Engineer: The target is a bacterial BolA-like protein: MAMREADLRAAITTAFPGAEVTITDLAGDGDHFAAHVVCESFRGMTRVAQHKAVYAALGGRMGGELHALQLTTAIPS

The starting antibody Fv, numbered sequentially along each chain, is: VH: QVQLQESGPGLVKPSQTLSLTCSFSGFSLSASNTGVGWIRQPSGKGLEWLAHILGNGLTIYNPSLKSRLTISKDTSKNQVSLKITSVTAADTAVYFCAHEEFSGELKSYWGQGTLVTVSS VL: DIQMTQSTSSLSASVGDRVTITCRASQSVGTNLNWYQQKPGKAVKLLIYYASSLQSGVPSRFSGSGSGTDYTLTISSLQQEDFATYFCQQEGSEPLTFGQGTKLEIK

The two are predicted to dock like this:
Amino acid sequence: MAMREADLRAAITTAFPGAEVTITDLAGDGDHFAAHVVCESFRGMTRVAQHKAVYAALGGRMGGELHALQLTTAIPS
Amino acid sequence: QVQLQESGPGLVKPSQTLSLTCSFSGFSLSASNTGVGWIRQPSGKGLEWLAHILGNGLTIYNPSLKSRLTISKDTSKNQVSLKITSVTAADTAVYFCAHEEFSGELKSYWGQGTLVTVSS
Amino acid sequence: DIQMTQSTSSLSASVGDRVTITCRASQSVGTNLNWYQQKPGKAVKLLIYYASSLQSGVPSRFSGSGSGTDYTLTISSLQQEDFATYFCQQEGSEPLTFGQGTKLEIK
């Protein structure tokens, strides 16, 4: 079952309160997304650790069709 | 089945560039939740992280070594490369490559390592 | 840099013993703490990730605990194949850093 954009956004914002989340449906198919997550809690973390934290928040939902997520992370300026 | 194997020159003279290759199978290095890193271990000493590259092209380097390091991937060959410029005896170590996959769980698989000696 | 300290460099133990290995971070790394096993000539193995989660395929006699700055790896009943060197590693902050290792030797 494909994850809707709203479900993806909800999972991320629940795990990272106050994060800026930008999601793009890359193919218009509800299955291939790009997500950009900006969160103060990432400050001091490695870029790899930031990625791991986001994917951990999506855990059980990654078992479906979300294998095509293109993730980037940043800290607020 | 995930497998990684390091290859390198064995012996390198001081001031030369050390080139290492990680050849892997059992995964594709194309997604933002997959990566390959390089770690080294001087004889009888602890592990030192060098660099990581993710499937989306993101690279990170150990800041103390960043000016000398270049990590790159060739996804069509299932290879990751590391170059270390201007080597000295301090770069003598066993060099490991390691794969990570993170989709809720963390999975990590390492190669067996390859010894590189920097000597005149 | 966050320094990871394993206060014991070498432990002697017998098969069947309960063994605890400790690791301290110079500042908090939360649950961003991994444990690895290293044997000569063999691939390094991840045992524990996120302080307490067991990697798939790792025997249940291994467990991890701790958060903040103090962490432990426990082997509940030591087996012949568990004689190795064990490293903690933090990944909460750049650069990624490892403890110096604890060598577990047969008594």
């Amino acid at each position: 079952m494909a994850m809707r954009e709203a479900d993806l956004r909800a999972a991320i914002t629940t795990a990272f309160p106050g994060a800026e989340v930008t999601i793009t449906d890359l193919a218009g198919d509800g299955d291939h997304f790009a997500a950009h997550v900006v969160c103060e809690s990432f400050r001091g973390m490695t870029r790899v650790a930031q990625h791991k934290a986001v994917y951990a928040a999506l855990g059980g939902r990654m078992g479906g069709e979300l294998h095509a997520l293109q993730l980037t992370t940043a800290i607020p300026s | 089945q995930v497998q990684l194997q390091e290859s390198g020159p064995g012996l390198v003279k001081p001031s030369q560039t050390l080139s290492l290759t990680c050849s892997f199978s059992g995964f594709s290095l194309s997604a933002s939740n997959t990566g390959v890193g390089w770690i080294r271990q001087p004889s009888g000493k602890g592990l030192e992280w060098l660099a990581h590259i993710l499937g989306n092209g993101l690279t990170i380097y150990n800041p103390s070594l960043k000016s000398r390091l270049t990590i790159s991937k060739d996804t069509s060959k299932n290879q990751v490369s590391l170059k270390i410029t201007s080597v000295t005896a301090a770069d003598t170590a066993v060099y490991f490559c390691a794969h990570e996959e993170f989709s809720g769980e963390l999975k990590s698989y390492w190669g067996q390592g390859t010894l590189v000696t920097v000597s005149s | 840099d966050i320094q990871m300290t394993q206060s014991t460099s070498s432990l002697s133990a017998s098969v069947g013993d309960r063994v605890t290995i400790t690791c301290r971070a110079s500042q908090s790394v939360g649950t961003n703490l991994n444990w690895y096993q290293q044997k000569p000539g063999k691939a390094v193995k991840l045992l524990i990730y996120y302080a307490s989660s067991l990697q798939s395929g790792v025997p249940s006699r291994f467990s991890g605990s701790g958060s903040g700055t103090d962490y432990t790896l426990t082997i509940s009943s030591l087996q012949q194949e568990d004689f190795a060197t064990y490293f903690c590693q933090q990944e909460g902050s750049e650069p990624l850093t490892f403890g110096q290792g604890t060598k577990l030797e047969i008594k």

Analyst: Every structure and outcome here is a prediction, and none rests on a measurement.

Engineer: What does light-chain Gly92→Trp do in CDR-L3?

Analyst: It is predicted to strengthen binding, and becomes the best design so far. The starting antibody has no reliable placement on the target, whereas here the tryptophan lies against target Met45 and forms a backbone-to-backbone hydrogen bond with target Thr46. Its broad ring probably supplies a nonpolar anchor that glycine cannot.

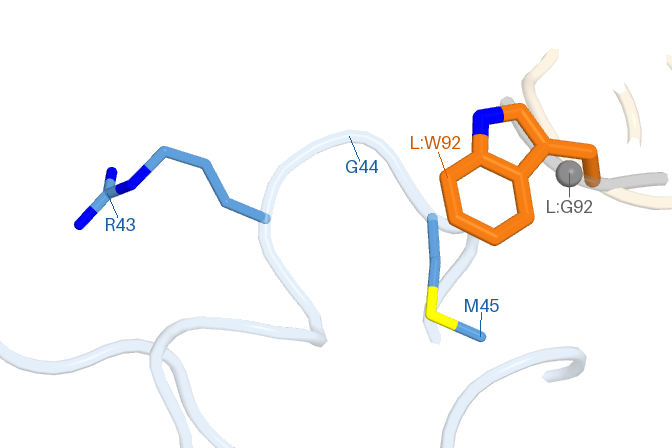
Light-chain Gly92→Trp, with the old residue in gray, the new in orange, and target Arg43, Gly44 and Met45 in blue. In every panel, a dashed line is a polar contact in that particular model; a bond that most other predictions lack is treated as absent in the text.

Engineer: On that background, what about heavy-chain Gly104→Glu with light-chain Glu94→Val?

Analyst: Predicted affinity decreases sharply, so neither is kept. The CDR-H3 glycine only grazes target Tyr55, Ala56, Gly59 and Gly60, while the light-chain glutamate rests on target Thr46. The candidate has no dependable pose, so its contacts cannot show which mutation is responsible.

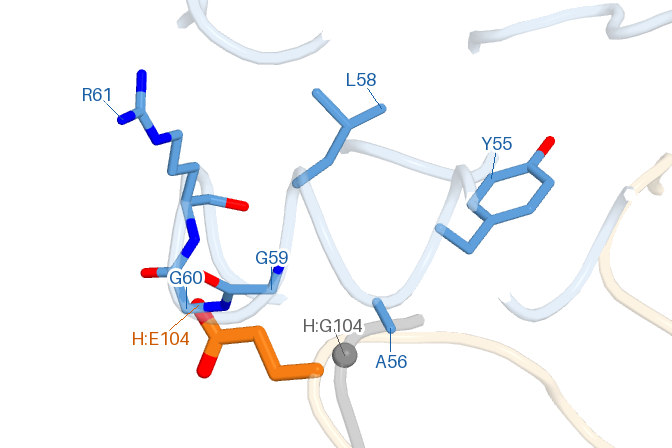
Heavy-chain Gly104→Glu, overlaid on the earlier pose near target Tyr55, Ala56 and Gly59.

Engineer: And heavy-chain Leu58→Phe in CDR-H2?

Analyst: That is a much poorer predicted binder. Leucine sits against target Arg47, and with phenylalanine the antibody cannot be placed reliably. A larger, rigid ring may fit badly beside that arginine.

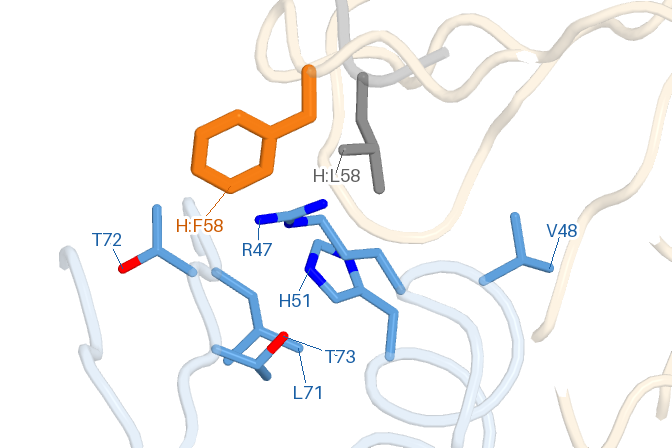
Heavy-chain Leu58→Phe beside target Arg47, Val48 and His51.

Engineer: How does heavy-chain Asn56→Ser/Ser108→Thr with light-chain Trp92→Asp/Glu94→Leu fare?

Analyst: It is far less likely to bind, by the model. Heavy-chain Asn56 hydrogen-bonds to target His51 and the backbone of target Leu71, while heavy-chain Ser108 has no steady contact. The light-chain mutations replace the side chains lying on target Met45 and Thr46. No clear pose remains; losing the tryptophan may contribute, but it is one change among four.

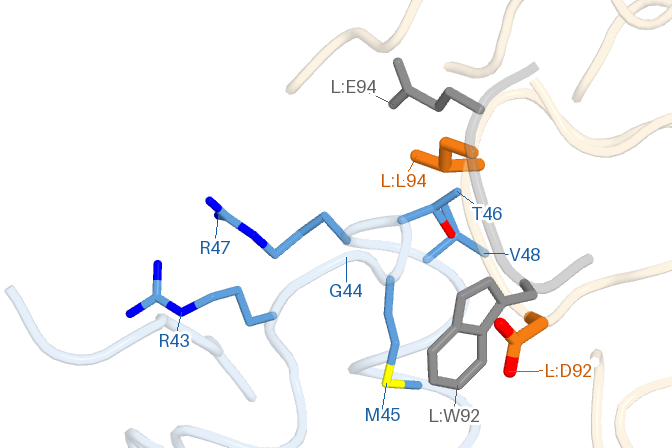
Light-chain Trp92→Asp/Glu94→Leu, overlaid on the earlier pose near target Met45 and Thr46.

Engineer: What about heavy-chain Asn33→Trp/Ile60→Asn with light-chain Glu91→Tyr/Glu94→Asn?

Analyst: This set is expected to hurt badly. The original residues touch target Tyr55, Val48, Lys52 and Thr46, respectively, and the new arrangement is uncertain. Plausible costs include removing the salt bridge from light-chain Glu91 to target Lys52 and giving nonpolar target Val48 a polar neighbor.

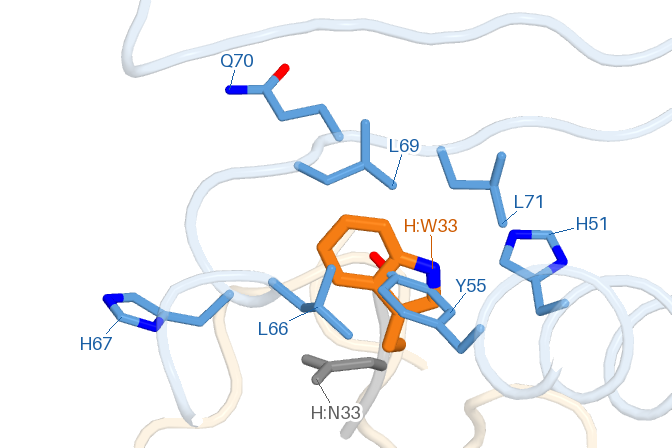
Heavy-chain Asn33→Trp, overlaid on the earlier pose near target His51, Tyr55 and Leu66.

Engineer: And heavy-chain Ser32→Tyr/Leu106→Gln?

Analyst: The pair is predicted to weaken binding greatly. The CDR-H1 serine hydrogen-bonds to target Tyr55 and the backbone of target Leu71, and the CDR-H3 leucine leans on target Lys52. Tyrosine may be too long to keep those bonds, and glutamine is more polar than leucine, but there is no trustworthy pose to check either idea.

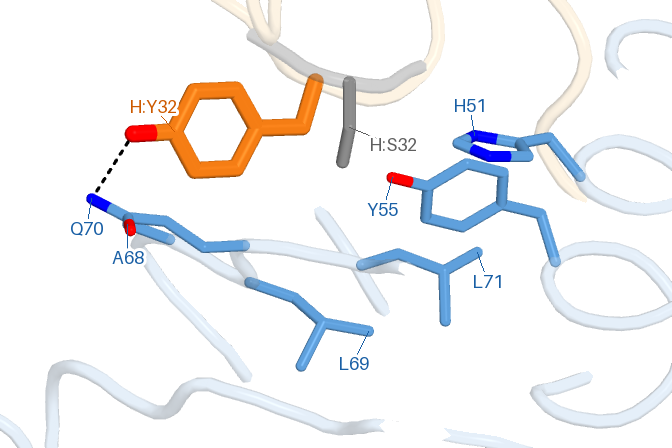
Heavy-chain Ser32→Tyr near target His51, Tyr55 and Leu71.

Engineer: What comes of heavy-chain Leu58→Tyr/Phe102→Asp/Ser103→Leu with light-chain Trp92→Asn?

Analyst: Predicted affinity decreases steeply. Heavy-chain Phe102 covers His51, Lys52 and Tyr55 on the target helix, and the other three residues meet target Arg47, Leu66 and Met45. The candidate has no settled placement. Trading two aromatic contacts for small polar groups could explain that, though no mutation is isolated.

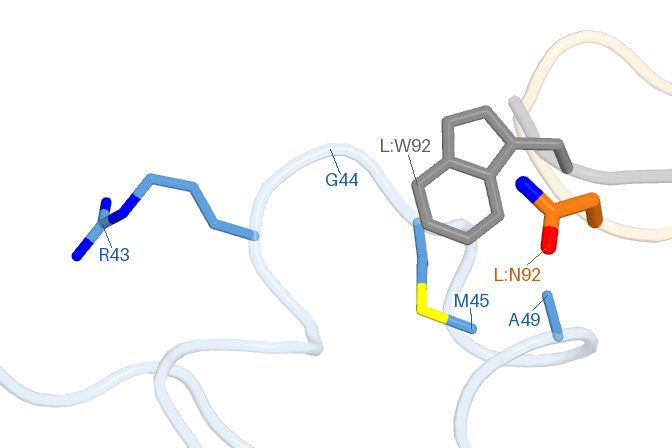
Light-chain Trp92→Asn near target Gly44, Met45 and Ala49.

Engineer: How about heavy-chain Asn33→Phe/Phe102→Tyr/Gly104→Ala with light-chain Glu91→Val?

Analyst: By the model, this candidate is much less likely to bind. All three heavy-chain positions border target Tyr55, and each gains bulk, while valine cannot keep the salt bridge to target Lys52. Crowding and lost charge pairing are both possible, but the new contacts are unresolved.

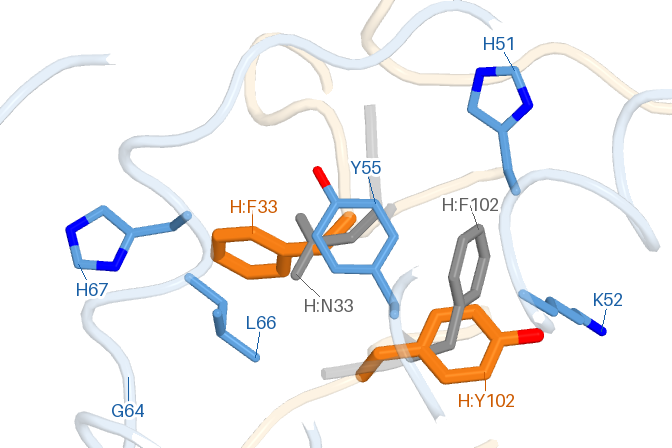
Heavy-chain Asn33→Phe/Phe102→Tyr, overlaid on the earlier pose near target His51, Lys52 and Tyr55.

Engineer: And heavy-chain Phe102→Trp with light-chain Ser93→Asn?

Analyst: It is a far poorer predicted binder, with no convincing pose. The serine only brushes target Gly44 and Thr46, so suspicion falls on the larger ring at the target helix, although the pair cannot be separated.

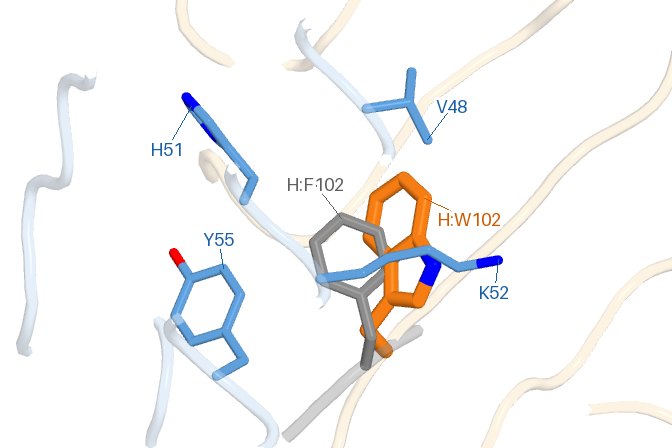
Heavy-chain Phe102→Trp beside target Val48, His51, Lys52 and Tyr55.

Engineer: What does heavy-chain Asn33→Val/Glu100→Gln do?

Analyst: It is expected to hurt severely. The asparagine contacts target Tyr55, and the CDR-H3 glutamate forms another salt bridge to target Lys52. Glutamine keeps roughly the shape but drops the charge, which may be why no reliable pose survives; the valine could also contribute.

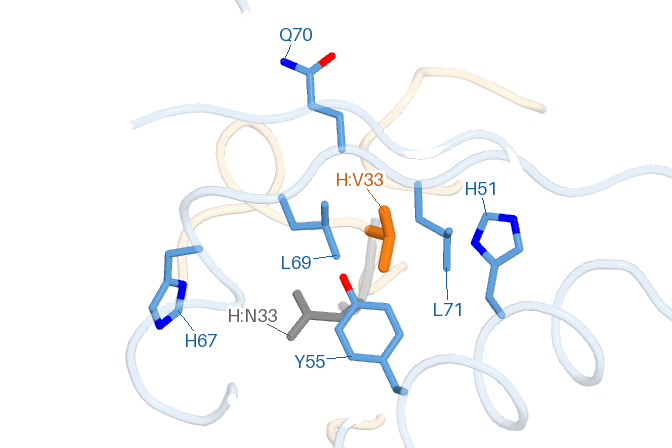
Heavy-chain Asn33→Val near target His51, Tyr55 and Leu71.

Engineer: What about heavy-chain Gly104→Glu alone?

Analyst: It is predicted to weaken binding greatly, so the best design so far still carries only light-chain Gly92→Trp. The glycine skims the target around Ala56 and Gly59, and with glutamate the placement becomes uncertain. In this pose there may be no room for a long, charged side chain.

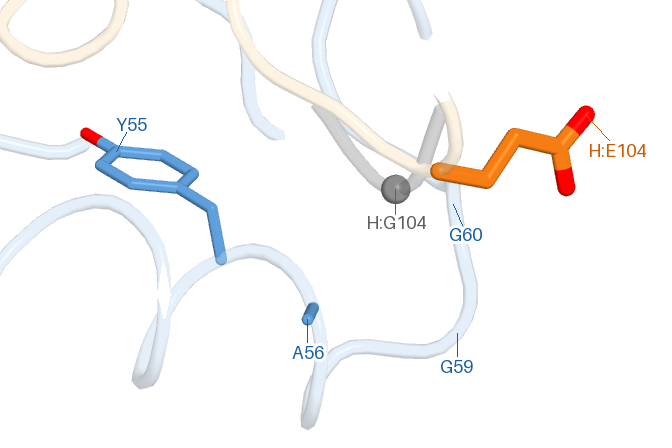
Heavy-chain Gly104→Glu near target Tyr55, Ala56, Gly59 and Gly60.

Engineer: And heavy-chain Asn56→Asp/Leu58→Glu/Gly104→Glu/Lys107→Ser?

Analyst: Predicted affinity increases, and all four mutations carry forward. Heavy-chain Asp56 and Glu58 both form salt bridges with target Arg47, replacing the asparagine's hydrogen bonds and the leucine's packing. Heavy-chain Glu104 now reaches target Leu66, while heavy-chain position 107 has no steady contact before or after.

The pose also shifts. Heavy-chain Ser32 trades its hydrogen bond to target Tyr55 for a backbone-mediated one with target Arg47. Heavy-chain Asn33 and Leu54 leave target Tyr55 and His51, while heavy-chain Phe102 and Ser103 gain target Val48 and Tyr55. The acidic pair may favor a placement that accommodates heavy-chain Glu104, but no single mutation can take the credit.

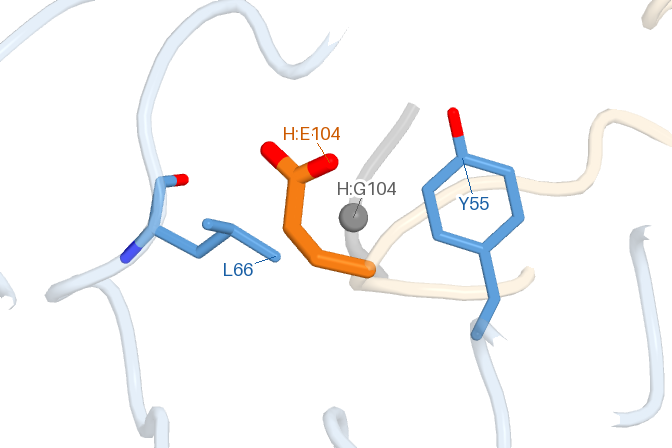
Heavy-chain Gly104→Glu near target Tyr55 and Leu66, with the old binder overlaid on the new pose.

Engineer: From there, what about heavy-chain Ile60→Met with light-chain Asn32→Tyr/Tyr50→Leu/Glu94→Leu?

Analyst: That candidate is far less likely to bind, by the model, and is dropped. The isoleucine rests on target Val48, and light-chain Tyr50 spans target Tyr55, Ala56 and Gly59. Light-chain Asn32 and Glu94 hydrogen-bond to the target's Lys52 backbone and Thr46, respectively. With all four altered and no credible pose, the cause stays open.

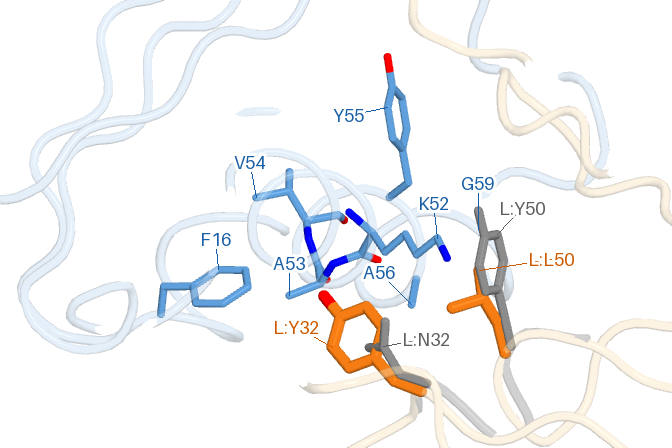
Light-chain Asn32→Tyr/Tyr50→Leu, overlaid on the earlier pose near target Lys52, Tyr55 and Ala56.

Engineer: How does heavy-chain Gly35→Tyr with light-chain Thr31→Tyr fare?

Analyst: It is a better predicted binder and becomes the best design so far. In CDR-H1, where glycine has no steady contact, tyrosine lies along target Lys52 and hydrogen-bonds to it. In CDR-L1, threonine's hydrogen bond to the target's Ala56 backbone gives way to a ring against target Ala56 and Arg61. Light-chain Tyr50 loses touch with target Gly59, but the added surface from one or both new rings probably outweighs that.

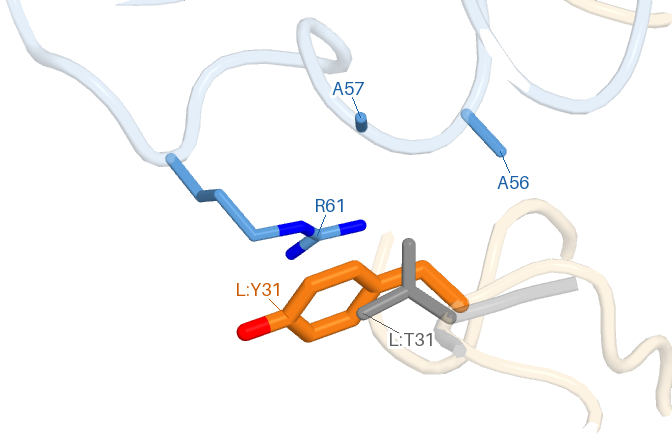
Light-chain Thr31→Tyr beside target Ala56, Ala57 and Arg61.

Engineer: What happens with light-chain Tyr31→Thr/Trp92→Gly, which restores both starting residues?

Analyst: Predicted affinity decreases sharply, so both rings stay. Threonine keeps neither of the tyrosine's contacts. The tryptophan by now rests on target Ala53, whereas glycine merely grazes target Met45 and Ala49. The pose shifts, and although light-chain Tyr50 gains target Lys52, the heavy chain loses contacts with target Val48, Lys52 and Leu69. One or both rings may help hold the whole antibody in position.

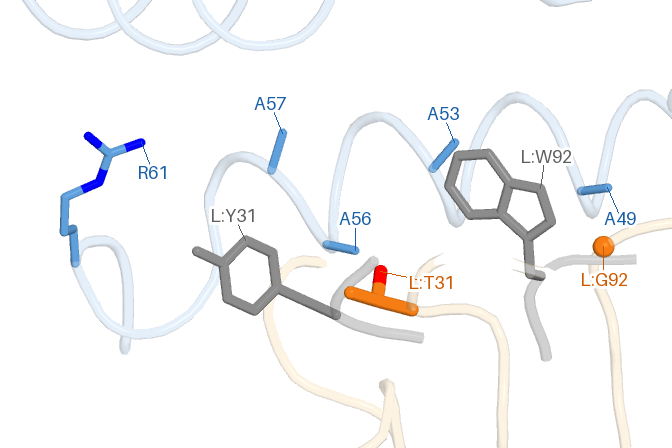
Light-chain Tyr31→Thr/Trp92→Gly near target Ala49, Ala53, Ala56 and Arg61.

Engineer: And light-chain Tyr50→Ile/Glu94→Trp?

Analyst: These are expected to hurt greatly. The antibody adopts a different pose, with the CDR-L2 isoleucine on target Lys52 instead of the tyrosine on target Tyr55 and Ala56. Tryptophan still touches target Thr46 but lacks glutamate's hydrogen bond. Either the lost ring or the added bulk could drive the rearrangement.

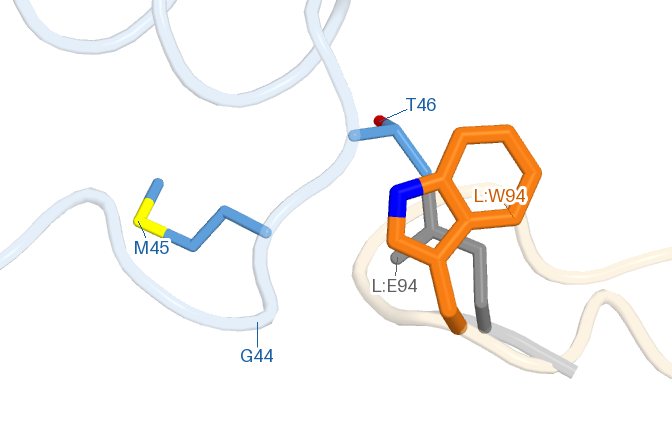
Light-chain Glu94→Trp near target Met45 and Thr46, with the old binder overlaid on the new pose.

Engineer: What about light-chain Glu94→Leu alone?

Analyst: Predicted affinity is about unchanged, and glutamate is retained. Leucine keeps the packing against target Thr46 without the hydrogen bond. In a shifted pose, heavy-chain Tyr35 and Leu54 leave target Lys52 and Val48, while new contacts form with target Arg47 and Ala49. That hydrogen bond therefore looks dispensable here, perhaps because other contacts compensate.

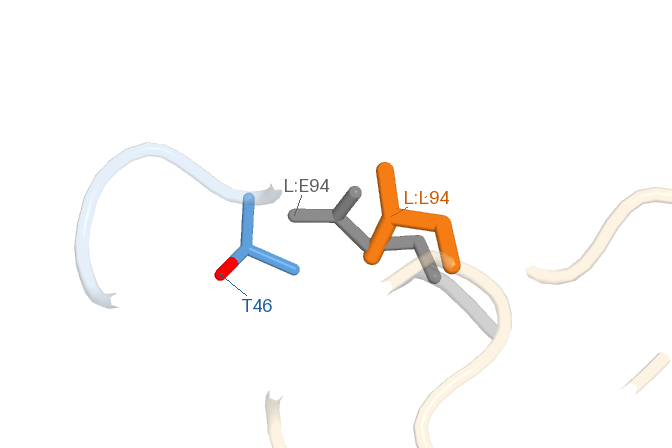
Light-chain Glu94→Leu beside target Thr46, with the old binder overlaid on the new pose.

Engineer: And heavy-chain Phe102→Met?

Analyst: It is predicted to weaken binding, so phenylalanine stays. Methionine still touches target Val48 and Lys52, but heavy-chain Ser103 loses target Tyr55, and heavy-chain Glu104 loses its hydrogen bond to the target's Leu69 backbone. The rigid ring may brace CDR-H3 better than a flexible side chain does.

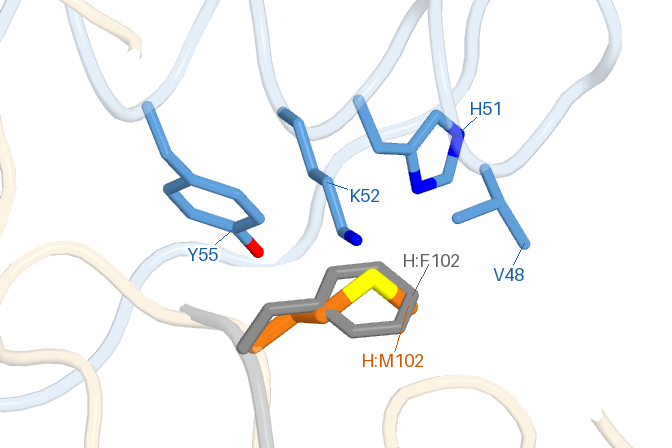
Heavy-chain Phe102→Met beside target Val48, Lys52 and Tyr55.

Engineer: Which design is best overall?

Analyst: The one with heavy-chain Gly35→Tyr/Asn56→Asp/Leu58→Glu/Gly104→Glu/Lys107→Ser and light-chain Thr31→Tyr/Gly92→Trp. It is a far better predicted binder than the start, with moderate confidence in its modelled interface.

Its sequence is: VH: QVQLQESGPGLVKPSQTLSLTCSFSGFSLSASNTYVGWIRQPSGKGLEWLAHILGDGETIYNPSLKSRLTISKDTSKNQVSLKITSVTAADTAVYFCAHEEFSEELSSYWGQGTLVTVSS VL: DIQMTQSTSSLSASVGDRVTITCRASQSVGYNLNWYQQKPGKAVKLLIYYASSLQSGVPSRFSGSGSGTDYTLTISSLQQEDFATYFCQQEWSEPLTFGQGTKLEIK

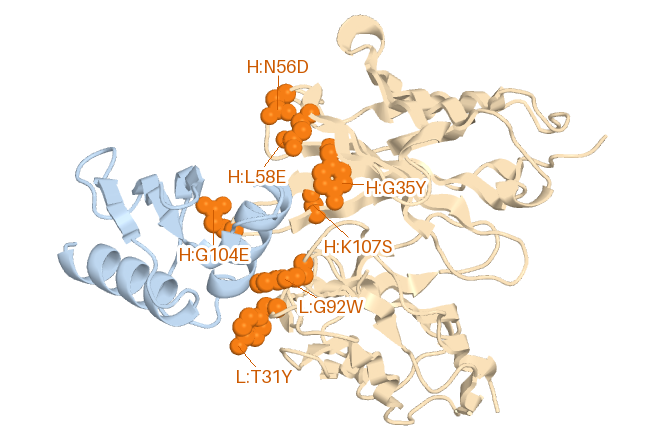
The whole final complex, with the target in pale blue, the binder in pale orange and side chains that differ from the start as orange spheres.

Engineer: What does this target want from a binder?

Analyst: The predictions favor acidic partners for two basic residues on the target helix: heavy-chain Asp56 and Glu58 for target Arg47, and heavy-chain Glu100 and light-chain Glu91 for target Lys52.

They also favor aromatic cover along that helix. Light-chain Trp92, Tyr31 and Tyr50 lie over the patch around target Ala53 and Ala56, while heavy-chain Tyr35 and Phe102 meet target Lys52. Nonpolar heavy-chain Leu54 and Ile60 cover target Val48. Light-chain position 94 accepts either glutamate or leucine.

The predictions argue against removing those rings or charges, though much of that evidence comes from combined mutations. Single mutations disfavor phenylalanine at heavy-chain position 58 and methionine at heavy-chain position 102. Heavy-chain Glu104, which contacts target Tyr55, Leu66, Ala68 and Leu69, is favored only alongside its companion mutations, so a side chain is best judged in the pose its neighbors create.